# Shaping a nanobody against a SAUR family protein

A phenylalanine stands out in a loop of this target, a SAUR family protein from Pentapetalae. The site runs from that loop across a neighbouring helical surface bearing both greasy and charged side chains. All structures and binding outcomes here come from computation, and none is an experimental measurement.

Target sequence: MPKKVELEGRSRAPKGHFVVYVGNEMKRFVVPTSYLKSPIFQQLLDKAAEEFGFDNQNGIVLPCDESTFNRLTAFLAKHHS

Starting nanobody: DVQLVESGGGLVHPGGSLRLSCAASGRTSSTRAMGWFRQAPGKDREFVAAILLRYDITYYADSVQGRFTISRDNDKNSVYLQMNSLKPEDTAVYYCAARGLFLTLDSVGKVDYWGRGTQVTVSS

Folding the sequences together gives this model.
Amino acid sequence: MPKKVELEGRSRAPKGHFVVYVGNEMKRFVVPTSYLKSPIFQQLLDKAAEEFGFDNQNGIVLPCDESTFNRLTAFLAKHHS
Amino acid sequence: DVQLVESGGGLVHPGGSLRLSCAASGRTSSTRAMGWFRQAPGKDREFVAAILLRYDITYYADSVQGRFTISRDNDKNSVYLQMNSLKPEDTAVYYCAARGLFLTLDSVGKVDYWGRGTQVTVSS
Repeated sequence: MPKKVELEGRSRAPKGHFVVYVGNEMKRFVVPTSYLKSPIFQQLLDKAAEEFGFDNQNGIVLPCDESTFNRLTAFLAKHHS
Repeated sequence: DVQLVESGGGLVHPGGSLRLSCAASGRTSSTRAMGWFRQAPGKDREFVAAILLRYDITYYADSVQGRFTISRDNDKNSVYLQMNSLKPEDTAVYYCAARGLFLTLDSVGKVDYWGRGTQVTVSS
């Protein structure tokens, strides 16, 4: 007998979040969409658009190393978005 | 040379709903972000909502978060703004906006293409 159907509602990222890839190893991070309003994060996205384009359906690739990304996201988290 | 045409504005009572549409035509394949801005009488044009077209990632001004939803139609270069729980403070001309090369679209200075606007009036 088939298993009872589970409720759907999960994605690869929680609602209000999206996935980015960082560094030479393309490590996966989940960030809140509120970062899209942050000027520092916007500069990083603009740089990504210039370097990688956005024709790739696999996700957003950021042109920074993981340590730089971790410092940026720690800063943004302290300032509530 | 992207043309944006808004529709769906009108008069609605407080607490009501409206759905705005924006049809894009022309060289739409080079457009990476679309969104909505609004301008109330005597005020500066302000950001409302944006969508990153390739990824369907959405974000909103704080004043509309939870009440407005931006979405897109994959088959027709169209973007929609569902506006619920409307308040008199939402009264404005709403403008469709698009950005070509870059993804972020949260200020007037980043907009490459504007629509003509559609009036939304929330009034008793």

Residues are numbered sequentially along each chain, without an antibody numbering scheme. Replacements are always in the binder, and each round modifies the current lead, initially the starting nanobody.

## Round 1

What happens when Tyr55Ile/Tyr59Phe/Phe102Met alters three aromatic residues? Tyr55 rests on target Phe54, Gly59 and Ile60, Tyr59 on target Leu36 and Lys37, and Phe102 on target Asp46, Ala49 and Glu50.

The variant is a far poorer predicted binder. It has no reliable pose, and the blame cannot be divided among the replacements.

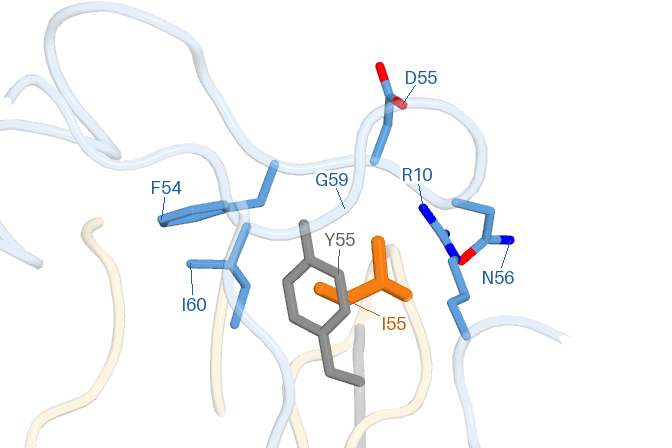
Tyr55Ile near target Phe54, Gly59 and Ile60, with the old side chain gray, the new one orange and target residues blue. Here and below, any dashes link polar atoms that lie close in one sampled model; some don't hold up in repeat predictions, and the text doesn't count them.

## Round 2

How does Tyr59Ile fare alone? This CDR2 tyrosine lies against target Leu36 and Lys37.

It underperforms in silico, and its placement becomes uncertain. A broad ring may cover the leucine and the lysine's hydrocarbon stem better than a short, branched chain.

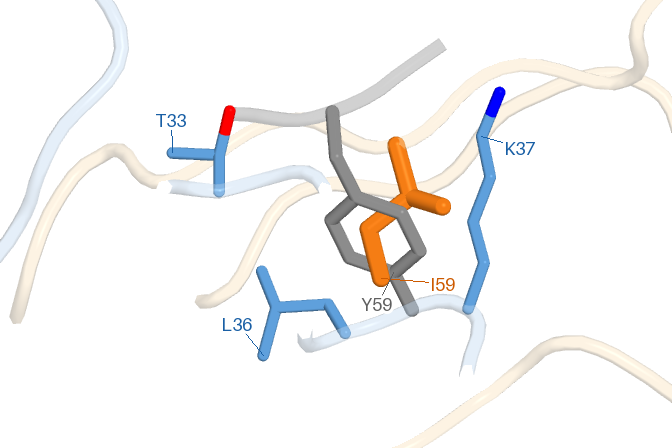
Tyr59Ile beside target Thr33, Leu36 and Lys37.

## Round 3

What comes of Arg54Ser/Ile57Val/Leu103Tyr? Arg54 hydrogen-bonds to the backbone of target Phe54 and Asp55, Ile57 meets target Phe18, and Leu103 leans on target Phe54.

The result is a poorer predicted binder. Val57 keeps its contact, and Tyr103 spreads over target Leu45, Ala49, Phe54 and Ile60 while bonding to the Gly53 backbone. Ser54 only grazes the target loop, so losing arginine's bonds may outweigh those additions.

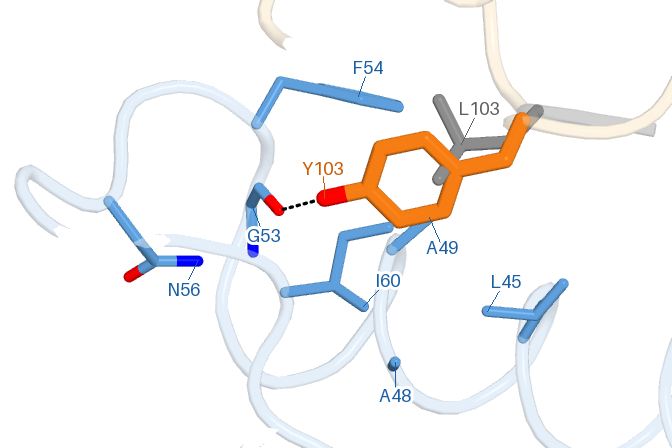
Leu103Tyr among target Leu45, Ala49, Gly53, Phe54 and Ile60.

## Round 4

What does Arg54Pro do? The arginine, in CDR2, rests against target Asp55 and bonds to that loop's backbone.

This design underperforms the current lead in silico and lacks a dependable pose. Proline cannot donate hydrogen bonds and may also constrain the binder's loop.

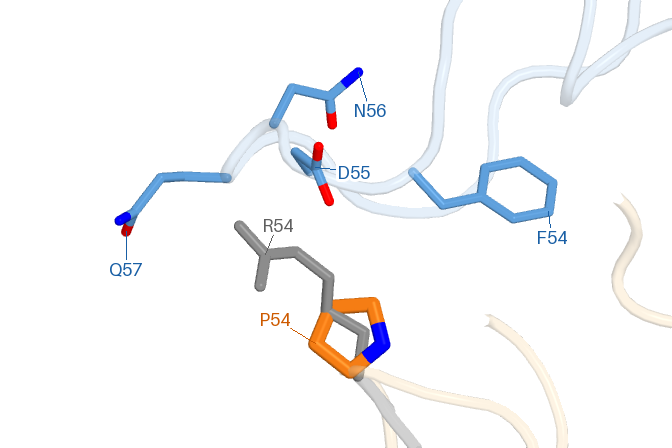
Arg54Pro near target Phe54, Asp55 and Asn56.

## Round 5

How does CDR3 respond to Phe102Tyr/Leu103Tyr/Leu105Ile? Phe102 covers target Asp46, Ala49 and Glu50, Leu103 touches target Phe54, and Leu105 has no lasting contact.

The variant is a better predicted binder and becomes the current lead. Tyr102 adds a hydrogen bond to target Glu50, Tyr103 nestles against target Leu45, Ala49 and Ile60, and Ile105 stays uninvolved. Binder Arg54 loses its packing on target Asp55, and binder Arg99 its salt bridge to target Asp46. Fuller coverage of the hydrophobic patch plausibly compensates, though no replacement is tested alone.

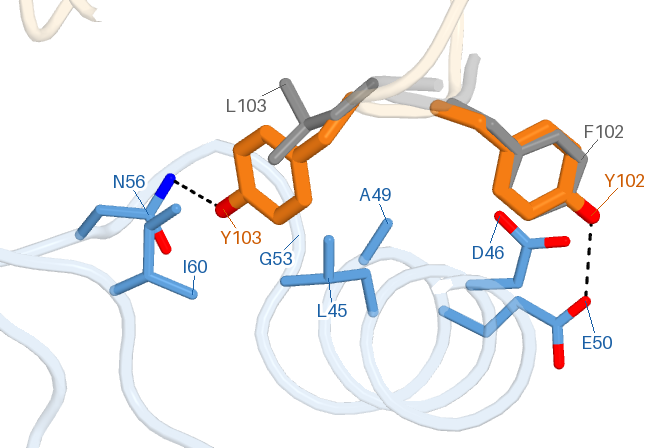
Phe102Tyr/Leu103Tyr against target Leu45, Asp46, Ala49, Glu50 and Ile60.

## Round 6

Where does Arg32Phe/Tyr55Val/Tyr59Leu take the design? Arg32, in CDR1, touches target Ala49 and Phe54 and bonds to the Gly53 backbone. Tyr55 now meets target Asn56, Gly59 and Ile60, while Tyr59 remains on target Leu36 and Lys37.

It underperforms badly in silico, with no trustworthy pose. Removing two rings and arginine's hydrogen-bond donors probably strips away too much support.

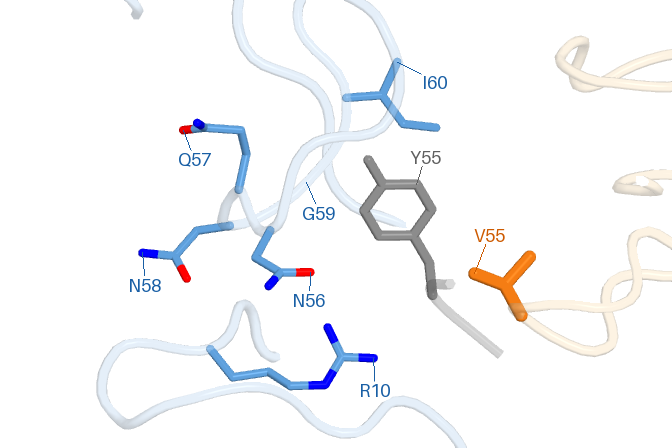
Tyr55Val near target Asn56, Gly59 and Ile60.

## Round 7

What is the effect of Thr104Ala? This CDR3 threonine sits against target Gln42.

Alanine makes a poorer predicted binder. It still touches the glutamine, so the contacts leave the drop unexplained, although the smaller side chain may fit less snugly.

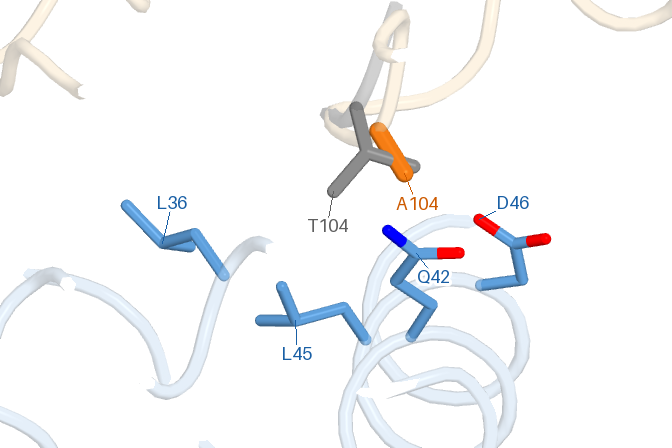
Thr104Ala beside target Gln42, Leu45 and Asp46.

## Round 8

What if Tyr55Phe/Tyr59Phe/Tyr103Trp exchanges rings for other rings? Tyr55 lies along the target loop, Tyr59 on target Leu36 and Lys37, and Tyr103 on target Leu45, Ala49 and Ile60.

The outcome is a much poorer predicted binder that cannot be placed with confidence. Aromatic character alone seems insufficient: the missing hydroxyls, tryptophan's bulk or both could be responsible.

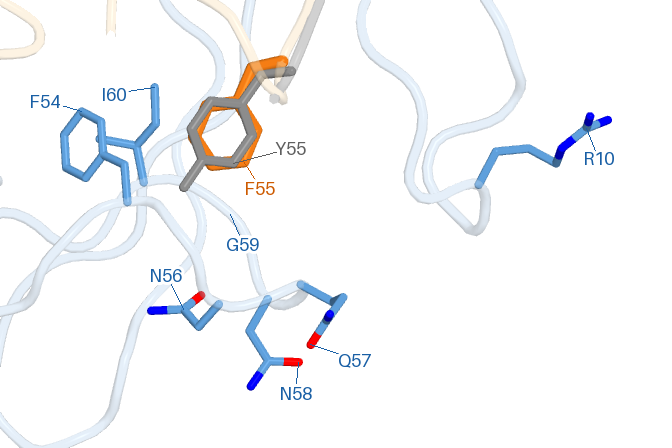
Tyr55Phe near target Phe54, Asn56, Gly59 and Ile60.

## Round 9

How does Arg54Lys/Leu101Phe/Asp106Glu compare? Arg54 now contacts target Asn56, Leu101 brushes target Ala49, and Asp106 hydrogen-bonds to target Gln42.

In silico, the combination underperforms. Lys54 bonds to the target's Asn56 backbone, Phe101 skims target Ala49 and Phe54, and Glu106 keeps the bond to target Gln42 while adding packing. Binder Arg99 even regains its salt bridge, so the contacts do not account for the decline.

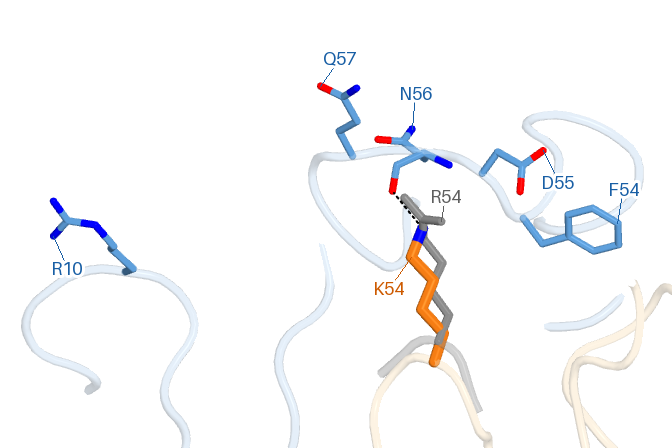
Arg54Lys near target Asp55, Asn56 and Gln57.

## Round 10

What follows from Leu101Lys? The leucine sits in CDR3 at the interface's edge, scarcely reaching target Ala49.

Lysine outperforms it in silico, giving a new current lead. The new side chain only brushes target Ala49 and Phe54. A positive charge may suit the acidic surroundings, including target Glu50, better than a poorly buried leucine.

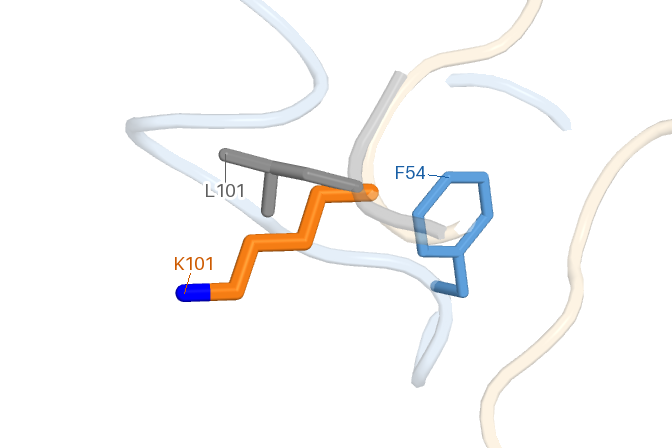
Leu101Lys near target Phe54.

## Round 11

What does Leu52Ile/Asp56Lys/Tyr102Phe bring? Leu52 grazes target Ile60, Asp56 has no steady partner, and Tyr102 covers target Asp46, Ala49 and Glu50, hydrogen-bonding to the last.

This is a better predicted binder, and all three replacements carry forward. Ile52 lightly touches target Leu36 and Ile60, Lys56 stays free, and Phe102 keeps the packing without the bond. Binder Arg32 leaves target Phe54, settles on Ala49 and bonds to the Ala49 and Phe52 backbones, while binder Tyr103 loses a backbone bond to target Gly53. The rearrangement or the added positive charge could explain the gain.

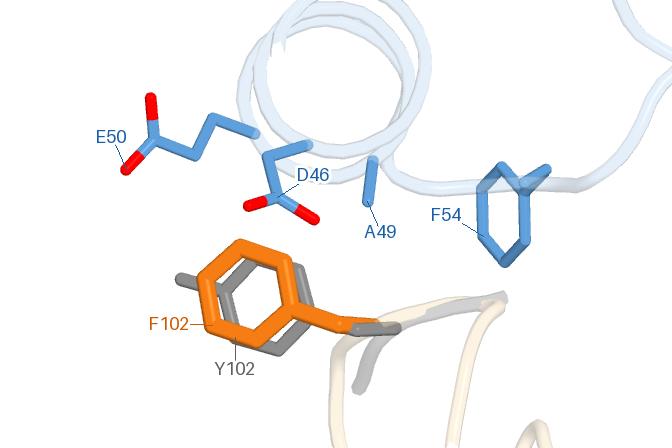
Tyr102Phe against target Asp46, Ala49 and Glu50.

## Round 12

What results from Thr58Pro/Arg99Tyr/Tyr103Met? Thr58 just reaches target Thr33, and Arg99 just reaches target Asp46. Tyr103 covers target Leu45, Ala49 and Ile60 and now hydrogen-bonds to target Asp55.

The design underperforms severely in silico, and no convincing pose emerges. Methionine lacks tyrosine's ring and hydroxyl, but the proline or the lost charge could matter as much.

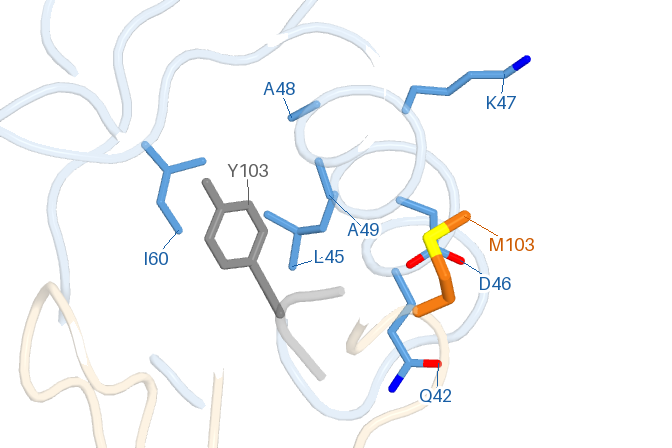
Tyr103Met, laid onto the earlier design's pose, near target Leu45, Ala49 and Ile60.

## Round 13

How is Tyr55Leu/Tyr59Arg/Thr104Ile received? Tyr55 now lies on target Asp55, Asn56, Gly59 and Ile60, bonding to the Asn56 and Gly59 backbones. Tyr59 touches target Leu36 and Lys37, and Thr104 touches target Gln42.

A far poorer predicted binder results, with its position unresolved. Leucine cannot make tyrosine's side-chain hydrogen bonds, and arginine may be repelled by target Lys37.

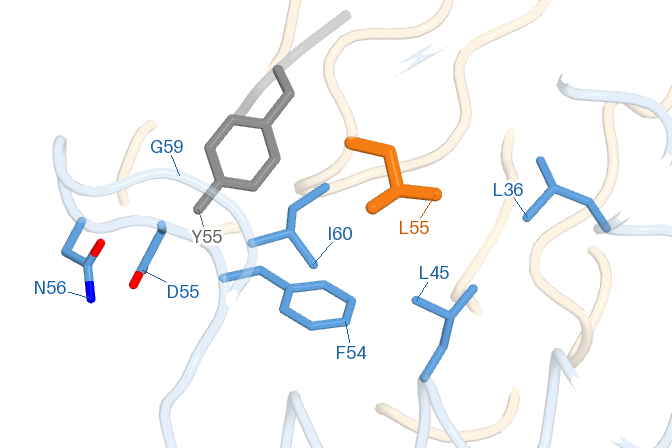
Tyr55Leu near target Asp55, Asn56, Gly59 and Ile60.

## Round 14

What about Tyr59Arg/Tyr103Trp/Asp106His? Tyr59 rests on target Leu36 and Lys37, Tyr103 spans the hydrophobic patch and bonds to target Asp55, and Asp106 bonds to target Gln42.

The variant underperforms by a wide margin in silico. Without a credible pose the cause is uncertain, though every replacement of Tyr59 so far has come with the same loss of placement.

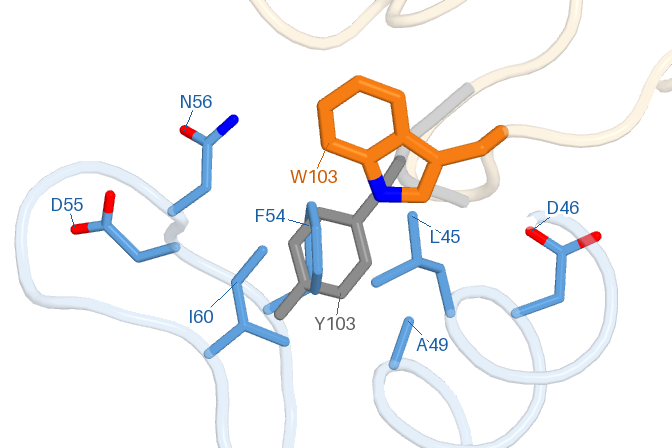
Tyr103Trp among target Leu45, Ala49, Asp55 and Ile60.

## Round 15

What changes with Tyr55His/Lys101Leu/Thr104Ser? Tyr55 packs against and bonds to the target loop, Lys101 now rests on target Glu50, and Thr104 meets target Gln42.

It is a much poorer predicted binder. His55 retains only packing on target Gly59 and Ile60, and Leu101 hardly reaches target Ala49. Binder Arg32 loses its bonds to target Phe52 and Asp55, and binder Arg54 its packing on target Asp55. Ser104 and Arg99 gain polar contacts with target Asp46, but these apparently cannot offset the looser hold on the loop and the reversal of round 10.

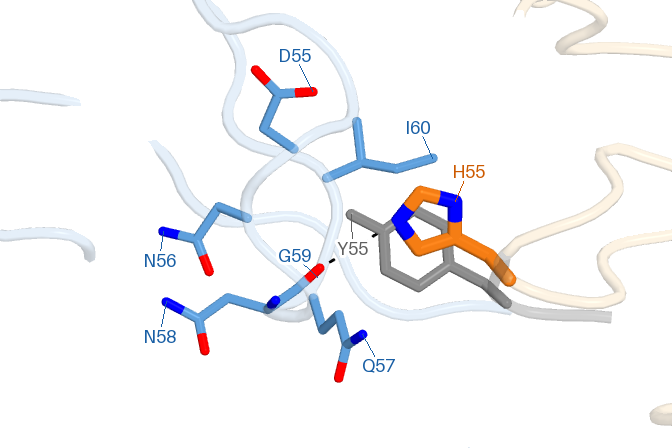
Tyr55His near target Asp55, Asn56, Gly59 and Ile60.

## Round 16

What does Arg99Gln do by itself? This CDR3 arginine makes only glancing contact with target Asp46.

Glutamine underperforms sharply in silico, leaving no reliable pose. So slight a contact hardly explains this; arginine may supply longer-range attraction or help shape CDR3.

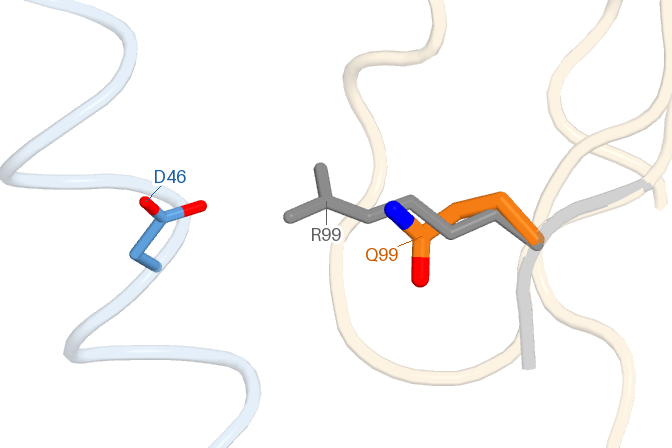
Arg99Gln, laid onto the earlier design's pose, near target Asp46.

## The resulting design

The best design comes from round 11. It differs from the start by Leu52Ile/Asp56Lys/Leu101Lys/Leu103Tyr/Leu105Ile and is a far better predicted binder, with a confidently modelled interface.

Final nanobody: DVQLVESGGGLVHPGGSLRLSCAASGRTSSTRAMGWFRQAPGKDREFVAAIILRYKITYYADSVQGRFTISRDNDKNSVYLQMNSLKPEDTAVYYCAARGKFYTIDSVGKVDYWGRGTQVTVSS

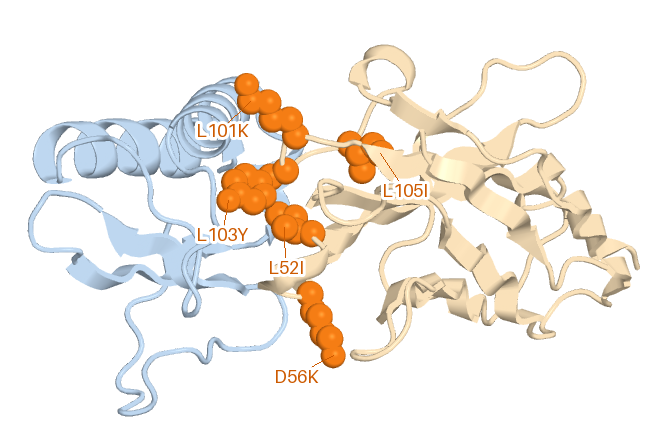
The whole final complex, with the target pale blue, the binder pale orange and side chains that differ from the start as orange spheres.

## What does this target want from a binder?

The predictions favor tyrosine at three binder positions: 59 over target Leu36 and Lys37, 55 along the target loop's backbone, and 103 over target Leu45, Ala49 and Ile60. Only Tyr59 was replaced alone, so the case for the others rests on combinations. Position 102 accommodates phenylalanine or tyrosine against the helix.

They also favor positive side chains around the target's acidic Asp46, Glu50 and Asp55, namely binder Arg32, Arg54, Arg99 and Lys101. Binder Thr104, Asp106 and Lys110 provide polar partners for target Gln42. Binder Ile57 covers target Phe18, while framework Tyr60 and Asp62 hold target Lys37.

The modelled outcomes argue against replacing those three tyrosines, even with other rings, and against shrinking Thr104, putting proline at 54 or neutralizing Arg99. Additional contacts do not guarantee better predicted binding, and a residue that hardly touches the target may still matter.